User: The target is a transcriptional repressor from Erysipelotrichaceae, and the binder is a nanobody.
Target sequence: MTYKHSKQRDMIMEFMQSMPGHASAEQIYEGMNQAGLKISLATIYRNLGILSDIQQVRKIPIDGDRFVYDKTSEPHYHFFCEKCHNLYDLEAPFDPEYQNQFTHDQVVGNIHSHEVVVKGVCKDCLDK
Starting nanobody, numbered sequentially along the chain as shown: QVQLQESGGGLVQAGGSLRLSCAASGTGYDIIFMGWYRQAPGKEREFVAAIFSNGFKNYADSVKGRFTISRDNAKNTVYLQMNSLKPEDTAVYYCAVNLYGSRYSSFRPYWGQGTQVTVSS

A model of the two together, with the target as the first chain:
Amino acid sequence: MTYKHSKQRDMIMEFMQSMPGHASAEQIYEGMNQAGLKISLATIYRNLGILSDIQQVRKIPIDGDRFVYDKTSEPHYHFFCEKCHNLYDLEAPFDPEYQNQFTHDQVVGNIHSHEVVVKGVCKDCLDK
Amino acid sequence: QVQLQESGGGLVQAGGSLRLSCAASGTGYDIIFMGWYRQAPGKEREFVAAIFSNGFKNYADSVKGRFTISRDNAKNTVYLQMNSLKPEDTAVYYCAVNLYGSRYSSFRPYWGQGTQVTVSS
Repeated sequence: MTYKHSKQRDMIMEFMQSMPGHASAEQIYEGMNQAGLKISLATIYRNLGILSDIQQVRKIPIDGDRFVYDKTSEPHYHFFCEKCHNLYDLEAPFDPEYQNQFTHDQVVGNIHSHEVVVKGVCKDCLDK
Repeated sequence: QVQLQESGGGLVQAGGSLRLSCAASGTGYDIIFMGWYRQAPGKEREFVAAIFSNGFKNYADSVKGRFTISRDNAKNTVYLQMNSLKPEDTAVYYCAVNLYGSRYSSFRPYWGQGTQVTVSS
């Protein structure tokens, strides 16, 4: 899908490129507005959707209808701590062939990508 | 504790120049951006300029072309060169730092105590 160039979308991408990791749309909104980049939350949601569609950011589901957005275009795996609600990048290497095991499932037509988010309790929360 | 120390304010005639600096210490997190806000008496604090860790800069329309923001990453210090100053630039200027706790995916804004800039006509 092709989208028209947008100055607001460029500003969101520039802000995200300054981040060392990932954030929710609400966190991106708060940070951008603190830096004088006045963009509505609705505009941020819309443009994060576009950036995800064109694979310039990764949209990572964490639970229900909640997502975090990762500036890193290269695929990698995540761990979600159910106690502290932090999302961590895992060092385990991404395996692009992992998704092929699902090609024989009756519902599957074409597989374009996969994501893995393992959930549990991080070491910091276990020591509590 | 994050501490911000502003300096460089003072009294200057219209058309003059000042250079503000702000040094950040006690940061245990990555600095996303450093910047400046200002507040004139009886008015709300307003954005002036920000510089991001990747070098991207944003300026308020009222200061574009007159103010230049820069940073020294080794010293965690941000500078604001203010040229062609006008009486409406009179305000307390506050340093702002936004930190990102990579482990917690959160933004943490911090503010300095402010430095007075007075521009006489």
The structures and the outcomes discussed here are all computed; no experiment has tested any of these effects. The first mutant carries Y100I and S102I, both in CDR3. How does it compare with the parent sequence, here the starting nanobody?

Advisor: It is a poorer predicted binder, so the parent sequence stands. Y100 packs on the target's P20 and G21, and its side chain hydrogen-bonds to the backbone of target H22. I100 keeps only the P20 contact. Isoleucine has no polar group to replace the tyrosine hydroxyl, which probably contributes to the loss. Position 102 has no steady target contact before or after.

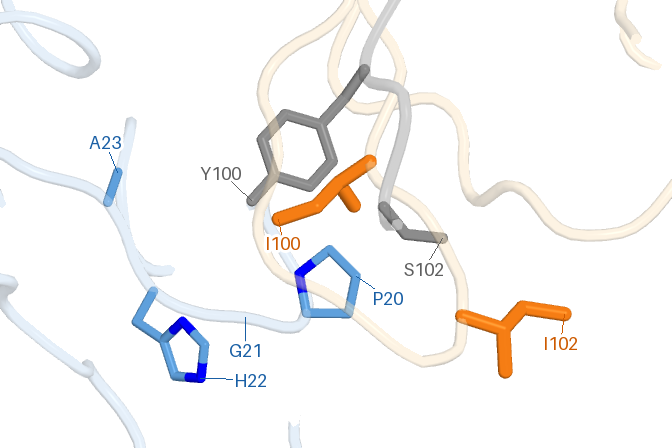
Y100I and S102I near target residues P20, G21, H22 and A23, with the old side chains in gray, the new ones in orange and the target in blue. Each close-up shows one of several predicted models, with close polar atoms joined by dashes; the text follows the consensus of the predictions, so the two can differ.

User: Next, I32V in CDR1 is paired with N58L in CDR2. What happens?

Advisor: Predicted binding is reduced, and the parent sequence is kept. In the parent, I32 packs on target F15, while the N58 side chain hydrogen-bonds to the backbone of target A35 and G36 and also touches L37. The mutant's modelled pose is too uncertain to read new contacts from. One plausible factor is that leucine cannot make N58's hydrogen bonds, but the two substitutions are not separated.

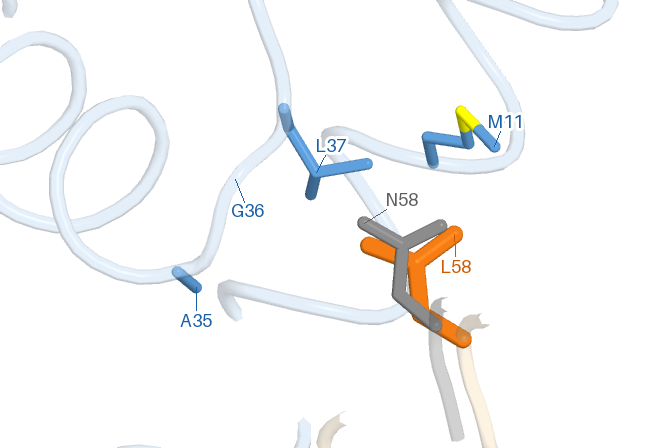
N58L beside target residues M11, A35, G36 and L37.

User: What about F52L and F56L in CDR2, together with Y104R in CDR3?

Advisor: Predicted binding is essentially unchanged, so the parent sequence stays. F52 packs on target F15, S18, A35 and L37; L52 keeps F15 and S18. F56 sits against target E14 and L37, whereas L56 only grazes E14. At 104, contact with target N86 becomes slight. These losses would suggest a weaker complex, and the contacts don't explain why the prediction holds level.

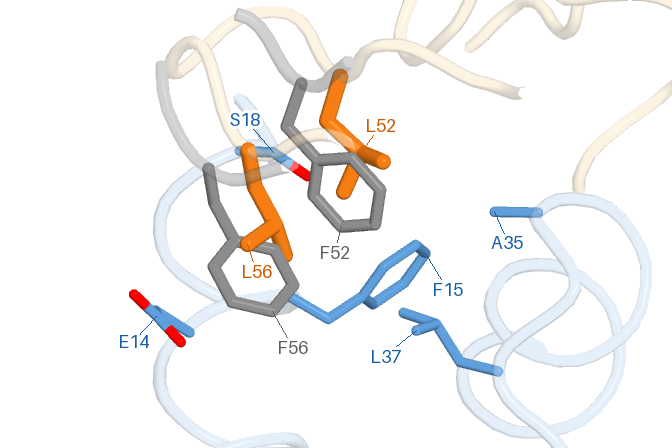
F52L and F56L beside target residues E14, F15, S18, A35 and L37.

User: Now three aromatic positions change at once: F33Y in CDR1, F52W in CDR2 and F107I in CDR3.

Advisor: This mutant is a much poorer predicted binder, and it is not carried forward. In the parent, F33 lies on target Q34 and A35, F52 on F15, S18, A35 and L37, and F107 on F15, M19, A23 and Q27. The model does not settle on a reliable pose for the mutant, so its contacts cannot say which substitution does the harm.

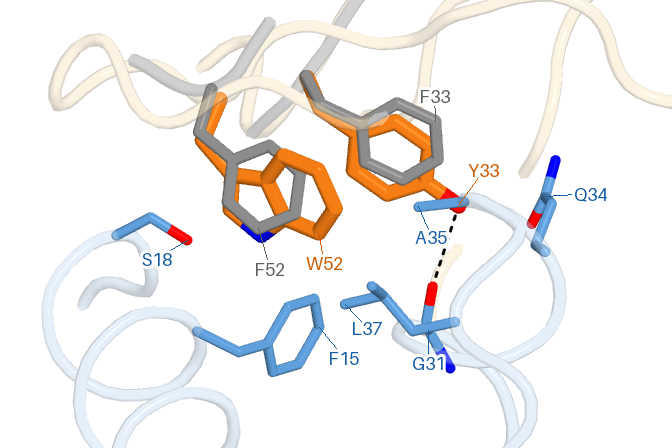
F33Y and F52W with target residues F15, S18, G31, Q34, A35 and L37.

User: I32V returns, this time with N54T in CDR2. Does the parent sequence change?

Advisor: Yes: predicted binding is improved, and this mutant becomes the parent sequence. V32 packs on target F15 and S18, where I32 touched F15 alone. N54's side chain bonded to the backbone of target E14; T54 hydrogen-bonds to E14 and also packs on Q17 and S18. F56 loses its L37 contact. Threonine offers both a hydroxyl and a methyl group, which may suit this mixed patch, though the two effects are not isolated.

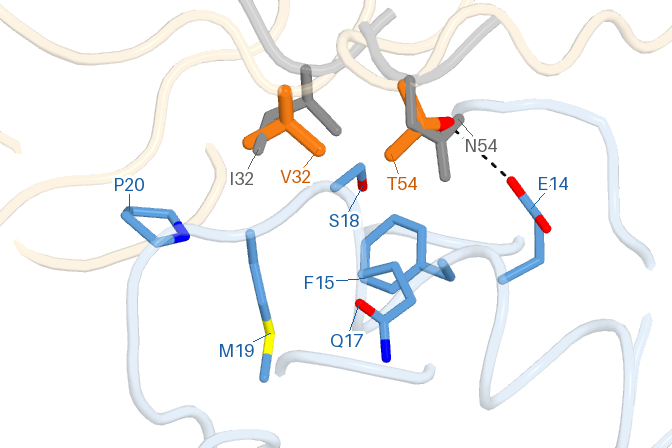
I32V and N54T with target residues E14, F15, Q17, S18, M19 and P20.

User: On that new parent, consider V32I and F33L in CDR1 with F56P in CDR2.

Advisor: The combination is predicted to destabilize the complex strongly, so the parent sequence remains. I32 moves from target F15 and S18 to M19 and P20. L33 still covers Q34 and A35, but P56 loses the contact F56 made with E14. Elsewhere, D30 leaves P20, F52 leaves L37, and S53 loses its hydrogen bond to the S18 backbone. Y37 gains contacts with target N33 and Q34, evidently not enough to compensate in the prediction.

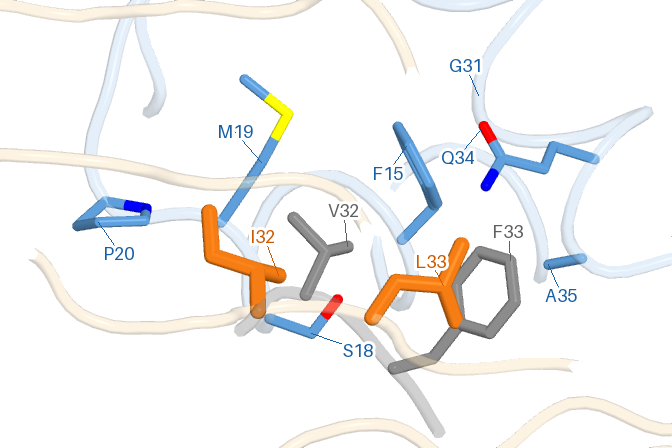
V32I and F33L near target residues F15, S18, M19, P20, G31, Q34 and A35.

User: And F52G in CDR2 with S102M in CDR3?

Advisor: It is a far poorer predicted binder; the parent sequence stays. F52 spans target F15, S18, A35 and L37, while G52 only brushes S18. M102 keeps its backbone hydrogen bond to target N86 and adds packing on Y88. T54 also loses its contacts with E14 and Q17. Glycine has no side chain to fill the space left by phenylalanine, a likely reason for much of the loss.

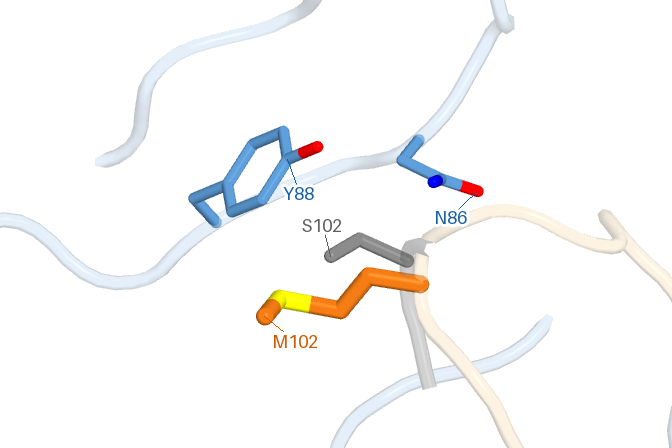
S102M beside target residues N86 and Y88.

User: Here F33W in CDR1 is combined with N58L in CDR2. Would a larger aromatic ring help?

Advisor: Not in this combination: predicted binding is greatly reduced, and the parent sequence is retained. W33 still packs on target Q34 and A35, as F33 does. L58 keeps L37 but loses N58's hydrogen bonds to the backbone of A35 and G36, and F52 drops its L37 contact. The missing hydrogen bonds may matter, but the tryptophan cannot be cleared of blame.

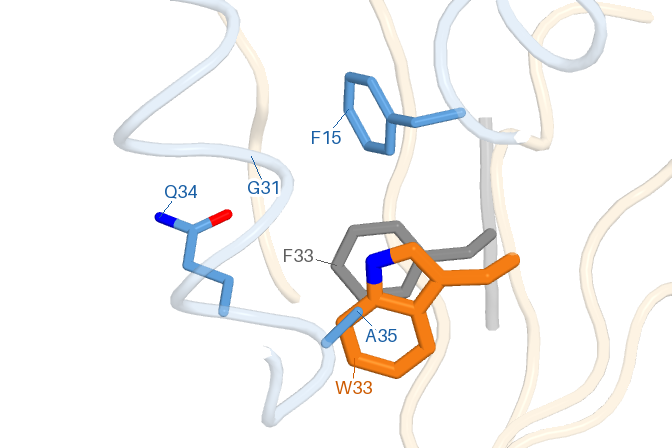
F33W with target residues F15, G31, Q34 and A35.

User: Three CDR3 substitutions come next: S102R, Y104T and P109L.

Advisor: The trio is a better predicted binder and becomes the parent sequence. S102's backbone bonded to target N86; R102 instead packs on P20. Y104 had no steady target contact, and T104 lightly touches N86. L109 stays on Q34, as P109 did. Arginine's longer side chain can reach a surface serine could not, which may help, but the gain belongs to the trio.

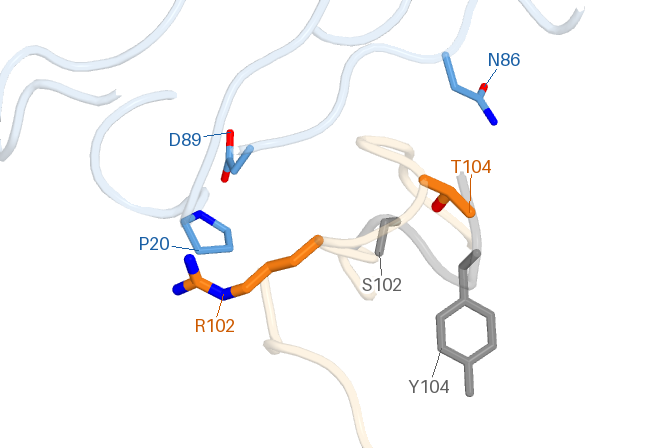
S102R and Y104T near target residues P20, N86 and D89, with the old binder laid onto the new pose.

User: On this parent, what do F33M in CDR1, S53A in CDR2 and S105G in CDR3 do?

Advisor: Together they make a much poorer predicted binder, so the parent sequence holds. F33 packs on target F15, Q34 and A35; M33 keeps only A35. A53 still touches S18 but cannot make S53's side-chain hydrogen bond to that residue's backbone. G105 keeps its own backbone bond to Q27 but loses the serine side chain's bond to the L87 backbone. Lost ring contact and lost hydroxyls are both plausible causes.

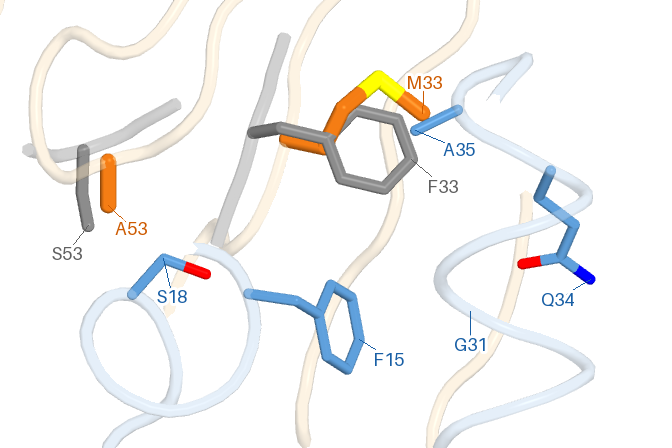
F33M and S53A with target residues F15, S18, G31, Q34 and A35.

User: What of V32T in CDR1 with T104I in CDR3?

Advisor: Predicted binding is reduced, and the parent sequence stays. T32 packs on the same target residues as V32, F15 and S18, while I104 skims N86 and L87 where T104 skimmed N86. The contact list shows no clear loss. Putting a polar hydroxyl against F15 may be unfavorable, but that is only a possibility.

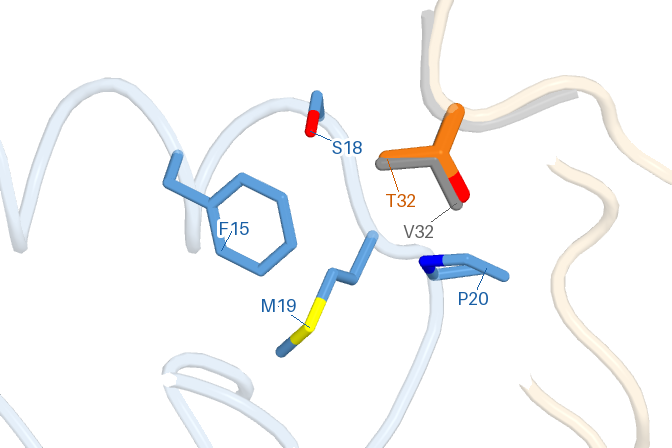
V32T near target residues F15, S18, M19 and P20.

User: F33M comes up again, now with R102S in CDR3.

Advisor: This is a poorer predicted binder, so nothing is carried forward. M33 again keeps A35 but loses target F15 and Q34. S102 has no steady contact, whereas R102 packs on P20; serine is probably too short to replace it. D30 also leaves P20, V32 leaves F15, and F107 leaves A23, so the loss is spread across the interface.

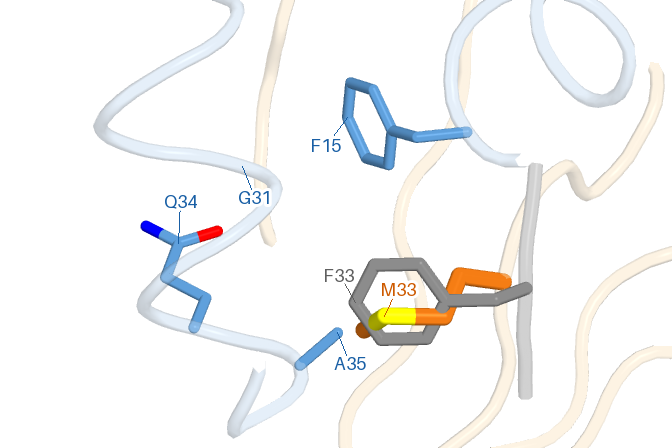
F33M with target residues F15, G31, Q34 and A35.

User: Then V32A and F33L in CDR1 with N58L in CDR2?

Advisor: The mutant is predicted to bind far less well, and the parent sequence remains. V32 covers target F15 and S18, F33 covers F15, Q34 and A35, and N58 bonds to the backbone of A35 and G36 while touching L37. No trustworthy pose emerges for the mutant. Smaller side chains at 32 and 33 and a lost polar group at 58 could all contribute.

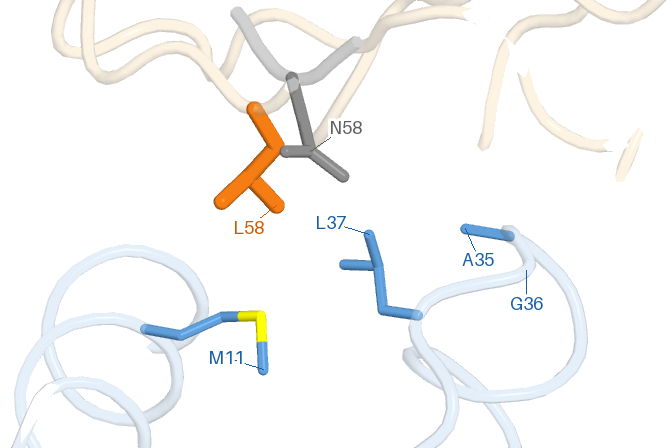
N58L beside target residues M11, A35, G36 and L37.

User: Now N98K, F107L and L109F, all in CDR3.

Advisor: Predicted binding is improved, and this mutant becomes the parent sequence. K98 keeps N98's hydrogen bond to target Q34 and adds a salt bridge with E30, a sensible match of opposite charges. L107 holds only M19, giving up F15, A23 and Q27, while F109 stays on Q34. V32 also gains M19, F33 gains G31, and Y100 gains a hydrogen bond to D89. The salt bridge is a likely contributor, not a proven one.

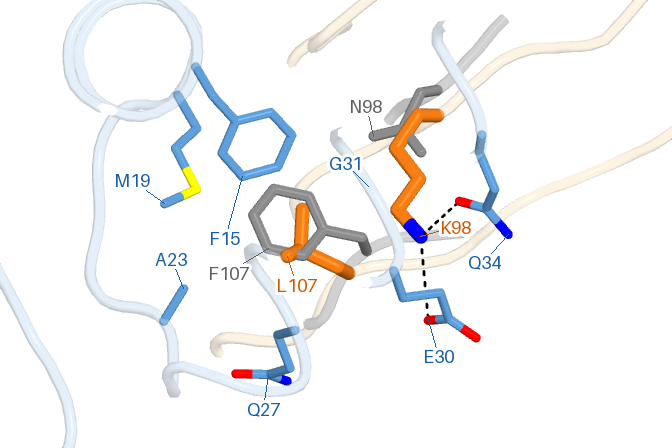
N98K and F107L near target residues F15, M19, A23, Q27, E30, G31 and Q34.

User: On this parent, F52L in CDR2 is paired with F109L in CDR3.

Advisor: Predicted binding is roughly unchanged, so the parent sequence is kept. L52 packs on target E14 and F15, losing F52's reach to S18, A35 and L37. L109 stays on Q34, but F33 loses G31. The contacts look thinner without a matching drop in the prediction; perhaps leucine's remaining greasy surface is enough at 52.

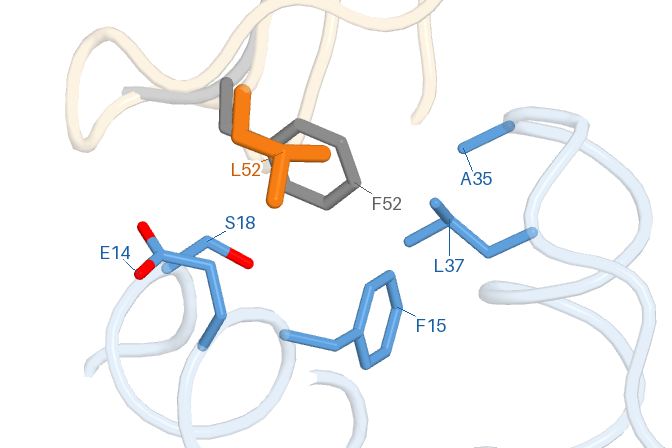
F52L with target residues E14, F15, S18, A35 and L37.

User: How about F33A in CDR1 with S105G in CDR3?

Advisor: This pair is a poorer predicted binder, and the parent sequence stands. F33 packs on target G31, Q34 and A35; A33 has no steady contact. S105 packs on Y88 and its side chain bonds to the backbone of D89, while G105 makes only faint contacts. Alanine is probably too small to cover the patch, and glycine lacks the hydroxyl.

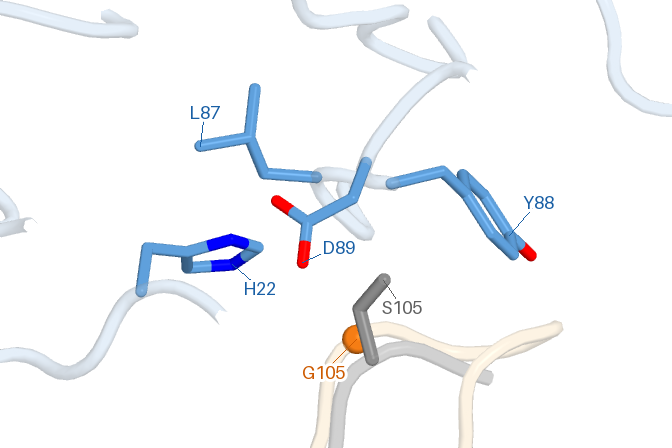
S105G near target residues H22, L87, Y88 and D89.

User: And D30M with F33Y, both in CDR1?

Advisor: Predicted binding is reduced; the parent sequence stays. M30 packs on target P20, just as D30 does. Y33 keeps G31, Q34 and A35 and even gains side-chain hydrogen bonds to the backbone of G31 and A35. The contacts therefore don't explain the loss. Burying a polar hydroxyl may carry a cost, but D30M could equally be responsible.

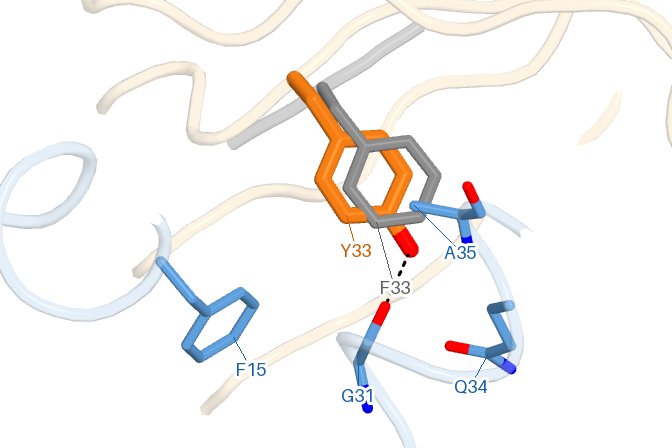
F33Y with target residues F15, G31, Q34 and A35.

User: Next: V32D in CDR1, F52S in CDR2 and K98R in CDR3.

Advisor: The three together are predicted to destabilize the complex severely, and the parent sequence is retained. D32 leaves target F15 and S18 for M19 and P20. S52 merely skims S18. R98 bonds to the Q27 backbone and packs on G31, but loses K98's salt bridge with E30 and hydrogen bond to Q34. Replacing two greasy side chains with polar ones probably hurts at this largely nonpolar patch.

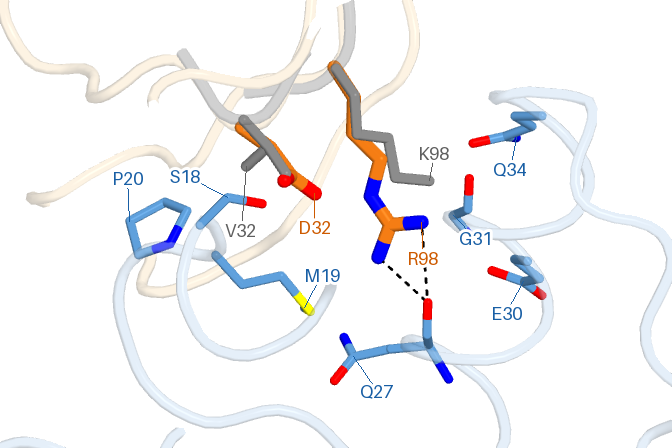
V32D and K98R near target residues S18, M19, P20, Q27, E30, G31 and Q34.

User: Which sequence is the best overall, and how does it differ from the start?

Advisor: It is the parent sequence set by N98K, F107L and L109F. Relative to the start it carries I32V, N54T, N98K, S102R, Y104T, F107L and P109F, and it is a far better predicted binder.
Best sequence: QVQLQESGGGLVQAGGSLRLSCAASGTGYDIVFMGWYRQAPGKEREFVAAIFSTGFKNYADSVKGRFTISRDNAKNTVYLQMNSLKPEDTAVYYCAVKLYGRRTSSLRFYWGQGTQVTVSS

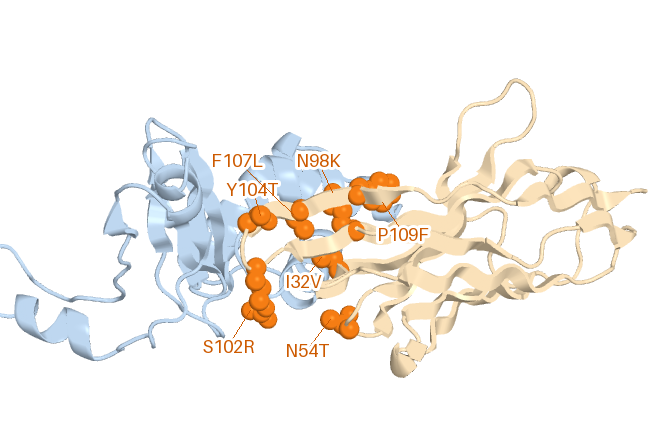
The whole final complex, with the target in pale blue, the binder in pale orange and the side chains that differ from the start as orange spheres.

User: So what does this target want from a binder?

Advisor: The predictions favor a greasy center ringed by specific polar contacts. F33 serves the target's G31, Q34 and A35; every mutant replacing it, with Y, W, L, M or A, is predicted to be poorer, though always alongside other substitutions. At 52, a sizeable greasy side chain is favored: F is kept, L appears in two mutants of unchanged standing, and G, S and W appear only in much poorer ones. V32 suits F15, S18 and M19, while mutants replacing it with I, T, A or D fare worse.

Around that center, keep N58, whose side chain bonds to the backbone of A35 and G36; N58L appears in three mutants, all poorer. T54 meets E14, and K98 pairs its positive charge with E30. Y100 and S105 offer hydroxyls near H22 and D89, and S53 does so at S18. R102 covers P20, L107 meets M19, and F or L at 109 rests on Q34.

Avoid shrinking the central side chains, making them polar, or trading hydrogen-bonding groups for purely greasy ones. Because every mutant combines substitutions, these are leanings for single positions, not isolated effects.